Mutations in a minibinder designed against a MarR family regulator

The target was a DNA-binding MarR family transcriptional regulator.

Target sequence: MAEGLDAERLACWRAYIESSQRLLNQLEDELRATSELSLADYHVLVLLSETPRQRLRMGELASRLVFSPSRLTYQISSMERRGLVARQSCPQDRRGNEAVLTAAGLLALRAAAPHHAASVRSHLMDDLDDAEIACLTRVFDRLGNRLNPNGTPSPESLSPSAKEN

Starting binder sequence: MNPLENMTEEDKRVLRKYLKFLKREYKKYGKEEFIKRFKEGRVSGMFAGPGMYGTPEEVDIYLKIQDWFFENIDVLIEKLEAQ

Computed backbone of the complex, before any changes:
Amino acid sequence: MAEGLDAERLACWRAYIESSQRLLNQLEDELRATSELSLADYHVLVLLSETPRQRLRMGELASRLVFSPSRLTYQISSMERRGLVARQSCPQDRRGNEAVLTAAGLLALRAAAPHHAASVRSHLMDDLDDAEIACLTRVFDRLGNRLNPNGTPSPESLSPSAKEN
Amino acid sequence: MNPLENMTEEDKRVLRKYLKFLKREYKKYGKEEFIKRFKEGRVSGMFAGPGMYGTPEEVDIYLKIQDWFFENIDVLIEKLEAQ
Repeated sequence: MAEGLDAERLACWRAYIESSQRLLNQLEDELRATSELSLADYHVLVLLSETPRQRLRMGELASRLVFSPSRLTYQISSMERRGLVARQSCPQDRRGNEAVLTAAGLLALRAAAPHHAASVRSHLMDDLDDAEIACLTRVFDRLGNRLNPNGTPSPESLSPSAKEN
Repeated sequence: MNPLENMTEEDKRVLRKYLKFLKREYKKYGKEEFIKRFKEGRVSGMFAGPGMYGTPEEVDIYLKIQDWFFENIDVLIEKLEAQ
């Protein structure tokens, strides 16, 4: 870039990085205390619960979590030992496995989800007004779309055939 | 089997909140991309997840409605296109 960050942008960046890390740590501490789940556990359970057959291929799950394959394998092995998920061979790809939500995993999600949502509200959302919510939504939608263009097309990026490469 | 029949007021509140979210996603992506994302389980709130719908009982209502829509996507699309 021709210019570096000015003082206001540097302050904004530090506030974002430091507060977001502190928020995630706080949310994980509360989730562990109420439900004995990590944020990663919870996110796996959510992703699986929101599919038609409550399962995803391991590679797809890693992609959505932004995990390395080895990190995902460790995560799923840990959850499998706790009975929250199971691994099964994928019928269409015998080299790959699917992670499958178990009945116990669904019950754990059902119990944890209200407490976690309450934590998110109390630590962040309740302090924001409508203008701040609208601003953050616009900023994060634009960022998410830029970092994952297959995800959310913006008006500026739209074309007759959406670019996926 | 159809969770949209004989709905309590609590059930209707959960459905309205869910449809409001899905309508926003439908408008954002357009019909074809929305259908693809929905069938692939890519219409989700990451950490917020089902807890945004309320109590464990309300989360259960949401999950049943979602499962029914997976099998009845034409009905979902009809509702999202309605005024």

All structures and mutational effects were computed, and none was measured experimentally.

R37->K, in the binder's second helix, was predicted to be harmless. The arginine had donated a hydrogen bond to the backbone of target G151, whereas the lysine made no lasting contact. That bond therefore seemed dispensable, at least when a long, positively charged side chain remained. The starting sequence stayed as the working design.

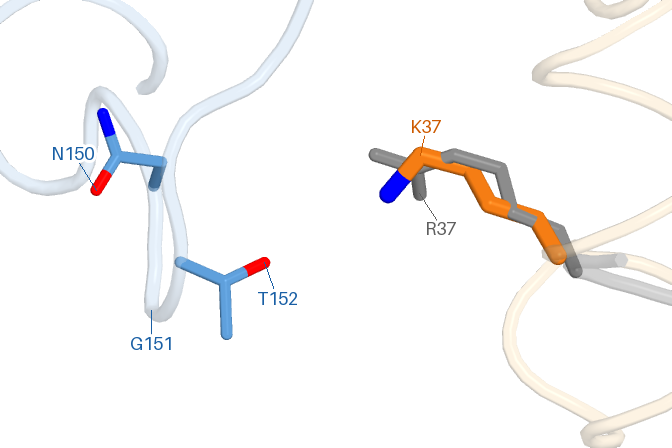
R37->K near target N150, G151 and T152, with the old side chain in gray, the new one in orange and target residues in blue. Each close-up shows one of several predicted models, with close polar atoms joined by dashes; the text counts only contacts that most of the models share.

E40->W, also in the second helix, was predicted to destabilize the complex greatly. E40 had hydrogen-bonded through its backbone to target R64, but the variant could not be placed reliably on the target. A bulky indole may fit poorly here, and an acidic side chain may better suit the nearby arginine.

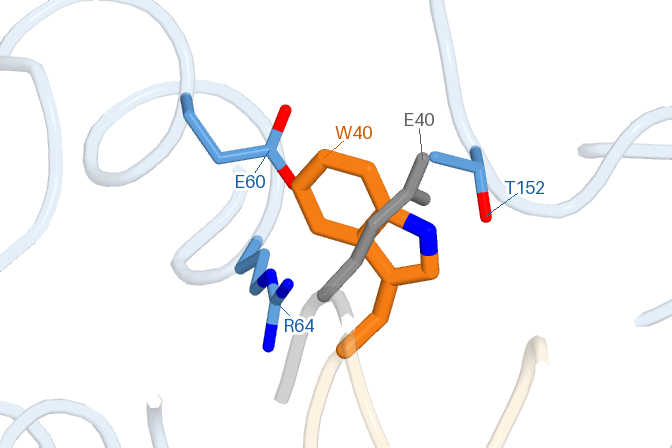
E40->W near target E60, R64 and T152.

R37->W gave a large predicted loss. No dependable binding arrangement emerged to replace the one in which R37 reached target G151. Since lysine had been tolerated without that bond, the rigid ring or the missing charge was the likelier cause.

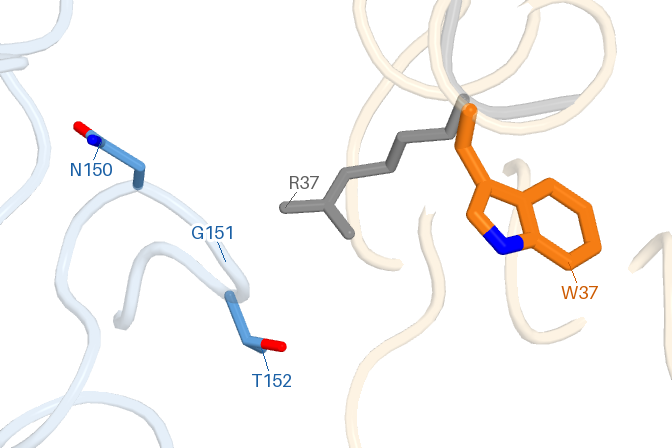
R37->W, overlaid on the earlier design's pose, near target N150, G151 and T152.

Y62->E, in the third helix, was predicted to be very harmful. The tyrosine had only grazed target E50, and the variant's position on the target was uncertain. Placing one carboxylate near another may have been repulsive, and removing the ring may also have weakened the binder's own packing.

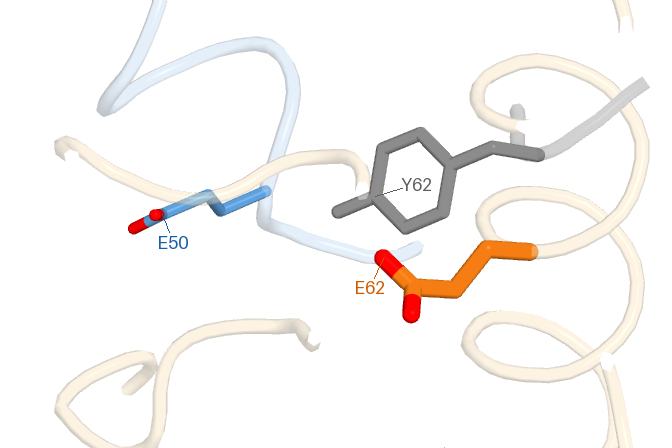
Y62->E near target E50.

M46->P and P50->L, both in the loop between the binder's second and third helices, together produced a large predicted loss. M46 had rested against target H43, and P50 against target V46 and L109, but the variant had no reliable placement. Adding one proline and removing another could have reshaped the loop, although neither mutation was tested alone.

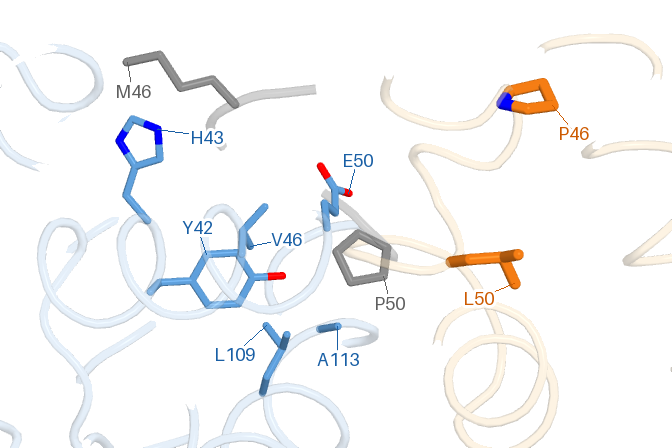
M46->P and P50->L near target Y42, H43, V46, E50, L109 and A113.

L63->F, in the third helix, was predicted to stabilize the complex. Leucine had scarcely reached target S49 and L106, whereas phenylalanine lay against both and against L109, suggesting that the larger ring filled spare room on a mostly nonpolar patch. In the binder's loop, M46 gained contact with target L47, and F47 traded target H43 for packing against H116 and A117. This variant became the working design.

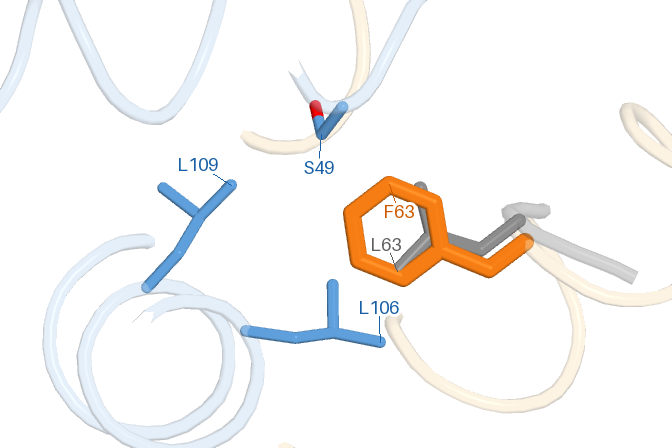
L63->F near target S49, L106 and L109.

A48->G in the loop and D67->N in the third helix together gave a large predicted gain. Neither original residue had a persistent target contact; G48 lightly touched target V46 and E50, and N67 still made none. Binder M46 gained target L65, while binder P50 lost target L109. These small changes did not readily explain the gain. Glycine may have eased the loop's conformation, or asparagine may have removed an unfavorable charge, but the effects were not separated. Both mutations joined F63 in the working design.

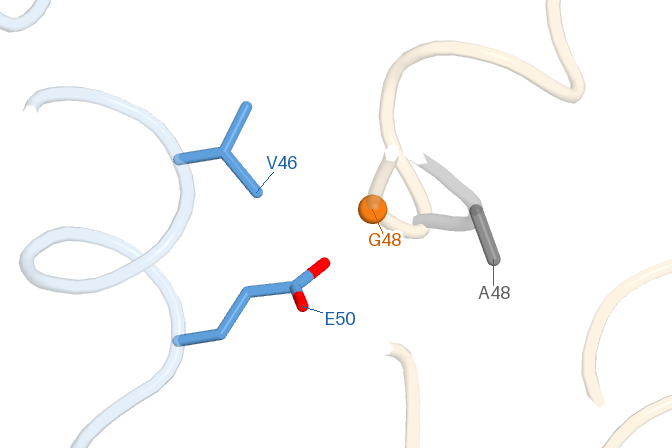
A48->G near target V46 and E50.

E40->L in the second helix and E57->Q in the third were predicted to destabilize the complex strongly. L40 kept the backbone hydrogen bond to target R64, but neutral Q57 lost the salt bridge that E57 had formed with target R110. The bridge from binder K28, in the first helix, to target D141 also disappeared. Removing acidic groups near target arginines was a plausible cause, though the share of each mutation was unknown.

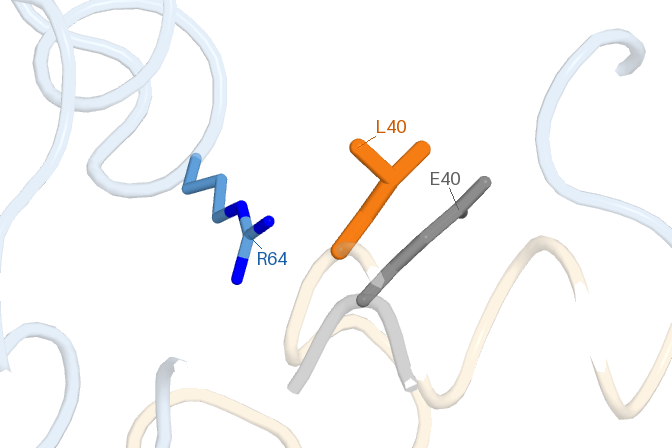
E40->L near target R64.

E33->L in the second helix, combined with V59->A in the third, was predicted to be very harmful. L33 made a new contact with target P153, but A59 no longer reached target R110 and P114, against which valine had been seated. Binder M46 also lost target L47 and L65. The added contact probably could not offset the lost nonpolar packing, and both mutations were discarded.

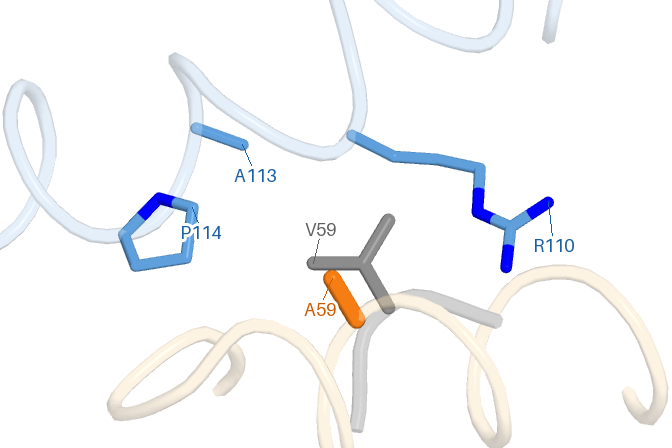
V59->A near target R110, A113 and P114.

R42->L, in the binder's loop, brought a large predicted loss. The arginine had lain against target R64 despite their like charges, and leucine preserved the contact without the repulsion. However, the binder shifted, its F47 left target H116 and A117, and its K28 lost the bridge to target D141. The arginine may have helped position the binder, outweighing the apparent charge conflict.

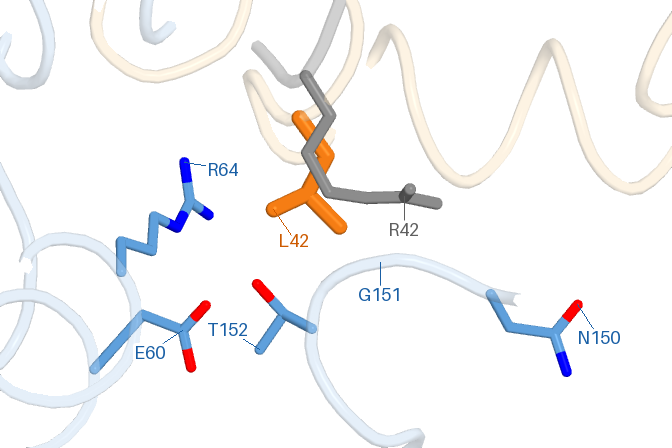
R42->L near target E60, R64, N150, G151 and T152.

E57->K, in the third helix, was predicted to destabilize the complex severely. The salt bridge to target R110 vanished, the binder moved, and its P56 and D60 stopped packing against that arginine. Reversing the charge probably turned attraction into repulsion. Together with the earlier variant containing Q57, this suggested a preference for an acidic residue here.

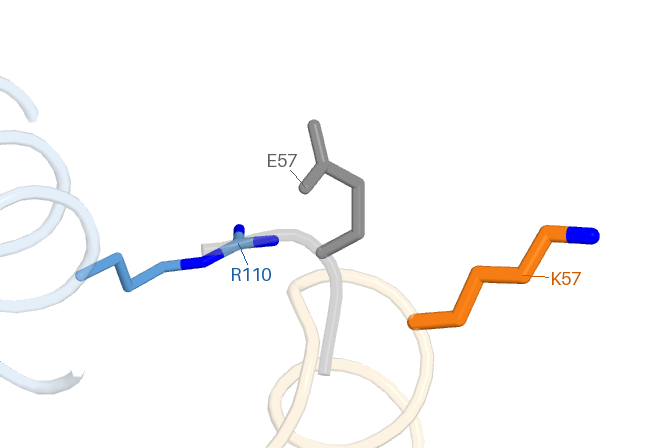
E57->K near target R110.

The loop mutations G45->T and F47->Y together led to a large predicted loss. T45 brushed target V46, L47 and E50 much as glycine had. F47 had nestled against target H116, A117 and V120, but Y47 lay against H43 instead, and the binder was displaced. The added hydroxyl may have suited the largely nonpolar site poorly, or the branched threonine may have strained the loop.

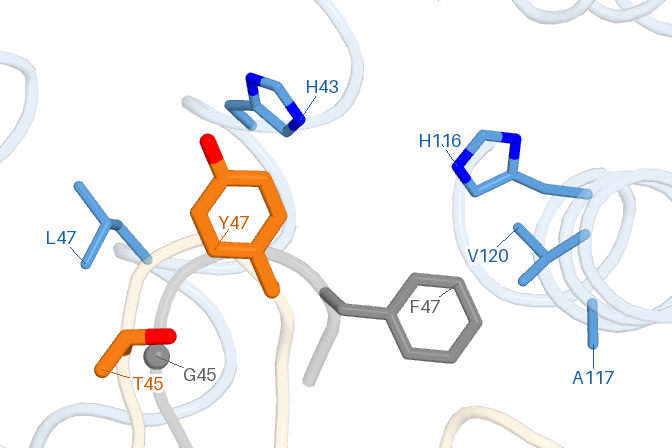
G45->T and F47->Y near target H43, L47, H116, A117 and V120.

R37->H, in the second helix, was predicted to be very harmful. Histidine lost the hydrogen bond to target G151 and made no stable contact in its place. Farther away, binder P56 and D60 lost their packing against target R110, and F63 left target L109. The result resembled that for tryptophan, suggesting that a mostly neutral ring could not replace a flexible cation.

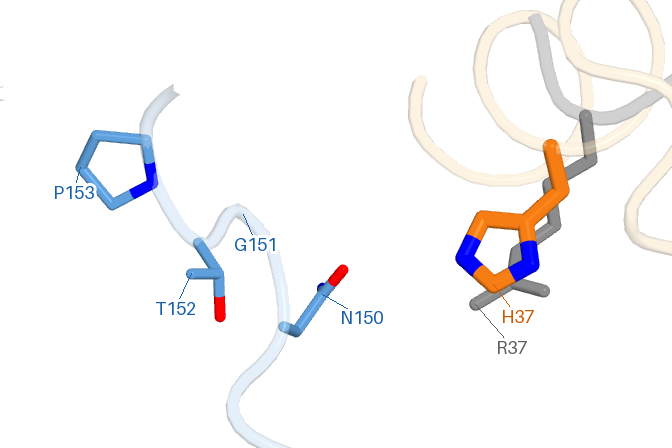
R37->H near target N150, G151, T152 and P153.

D60->E, in the binder's third helix, gave a large predicted loss. Aspartate had both packed against target R110 and formed a salt bridge with it, whereas glutamate kept only the bridge. Binder P56 also lost R110, and F63 lost target L109. The extra methylene may have disturbed the close fit of this helix, so that the right charge alone was insufficient.

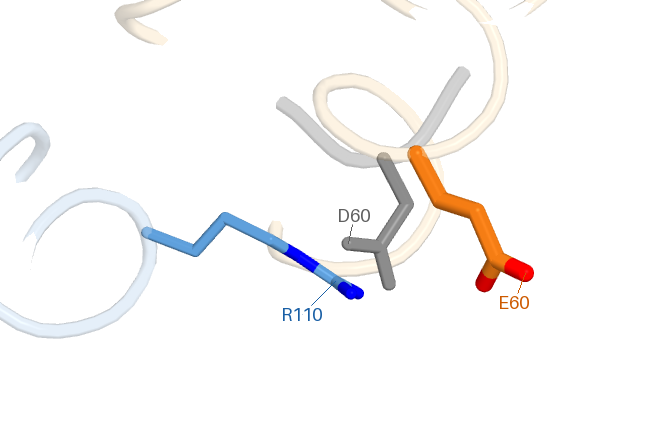
D60->E near target R110.

R37->Y in the second helix and P56->R in the third were predicted to destabilize the complex greatly. Y37 exchanged the hydrogen bond to target G151 for contact with P153. P56 had rested on target R110, whereas R56 lay against target P114 and brought a positive charge close to R110. Either mutation could have contributed, since the variant combined another ring at position 37 with likely repulsion from R110.

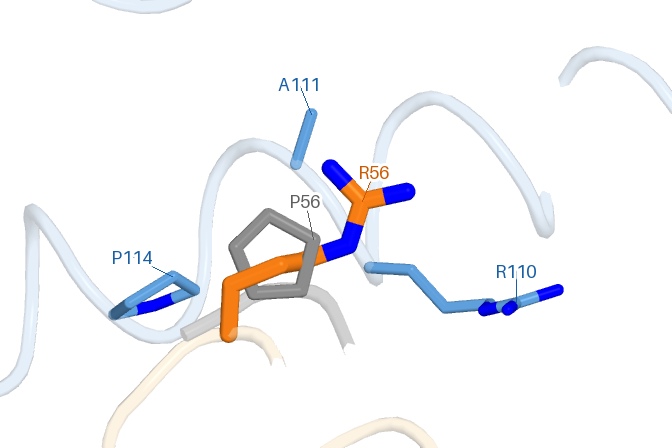
P56->R near target R110, A111 and P114.

M46->A and G51->A, both in the binder's loop, were together predicted to be very harmful. Methionine had spanned target H43, L47 and L65, while A46 only skimmed target H43 and R64. Position 51 remained in light contact with the target, including Y42 and A113, and binder F47 lost target A117 and V120. Shortening the methionine probably left a nonpolar patch uncovered, though restricting the backbone at position 51 may also have mattered.

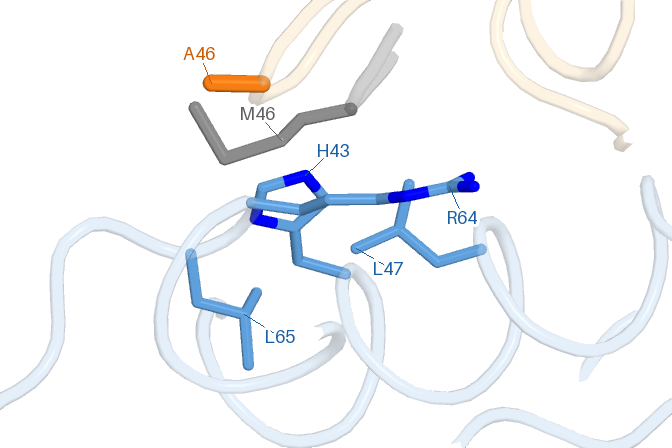
M46->A near target H43, L47, R64 and L65.

R42->Q and G49->K, in the same loop, produced a large predicted loss. R42 had lain against target R64, and the G49 backbone had hydrogen-bonded to target E50, but the variant could not be positioned with confidence. Although lysine could in principle pair with E50, the loop may have needed glycine's small size or flexibility. Losing R42, already unfavorable with leucine, could also have explained the result.

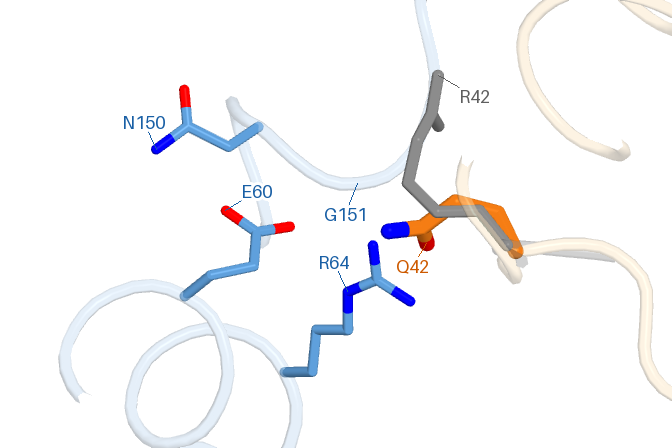
R42->Q, overlaid on the earlier design's pose, near target E60, R64, N150 and G151.

G51->W and Y53->A, also in the loop, were predicted to destabilize the complex. G51 had lightly touched target Y42, A113 and A117, whereas the much larger tryptophan grazed only A117. Position 53 kept its slight contact with target P114 and A117. Binder F47, however, lost target H116, A117 and V120, suggesting that the redistributed bulk had unseated it. The working design was unchanged.

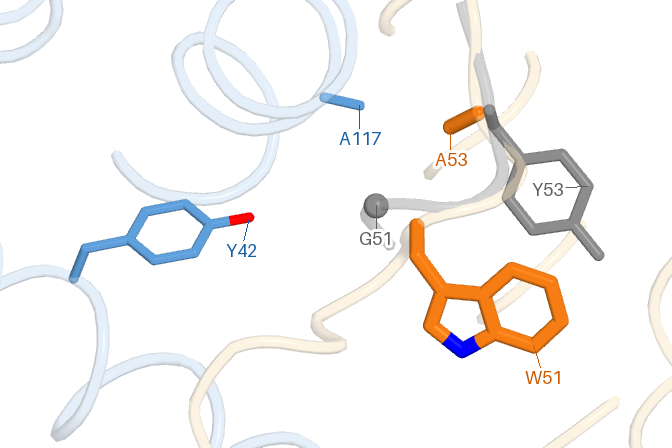
G51->W and Y53->A near target Y42 and A117.

The best design overall carried A48->G, L63->F and D67->N. It showed a large predicted gain over the starting binder, and its interface was modelled with confidence.

Final binder sequence: MNPLENMTEEDKRVLRKYLKFLKREYKKYGKEEFIKRFKEGRVSGMFGGPGMYGTPEEVDIYFKIQNWFFENIDVLIEKLEAQ

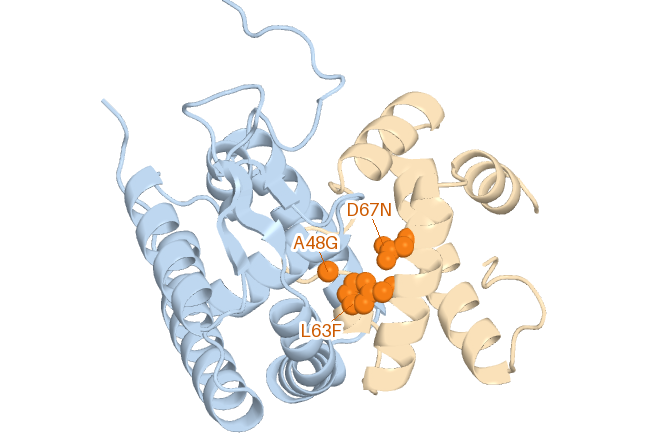
The final complex, with the target in pale blue, the binder in pale orange and side chains that differ from the start as orange spheres.

The predictions favored a binder that covered the target's largely nonpolar patches with well-fitting hydrophobic side chains: M46 against target H43, L47 and L65; F47 against target H116, A117 and V120; and F63 against target S49, L106 and L109. Of these, only F63 was supported by a single mutation. Around target R110, they favored acidic E57 and the short acidic D60, flanked by compact P56 and V59. Target E50 was hydrogen-bonded by binder S44, Y62 and the G49 backbone, with Q66 and F70 lying alongside, while binder K28 paired with target D141.

The predictions also favored arginine at binder position 42, arginine or lysine at 37, and a glycine-rich loop, although the loop glycines were changed only in combination with other residues. They disfavored rings at 37, tryptophan at 40, an acid at 62 near target E50, a longer acid at 60, and added positive charge near target R110.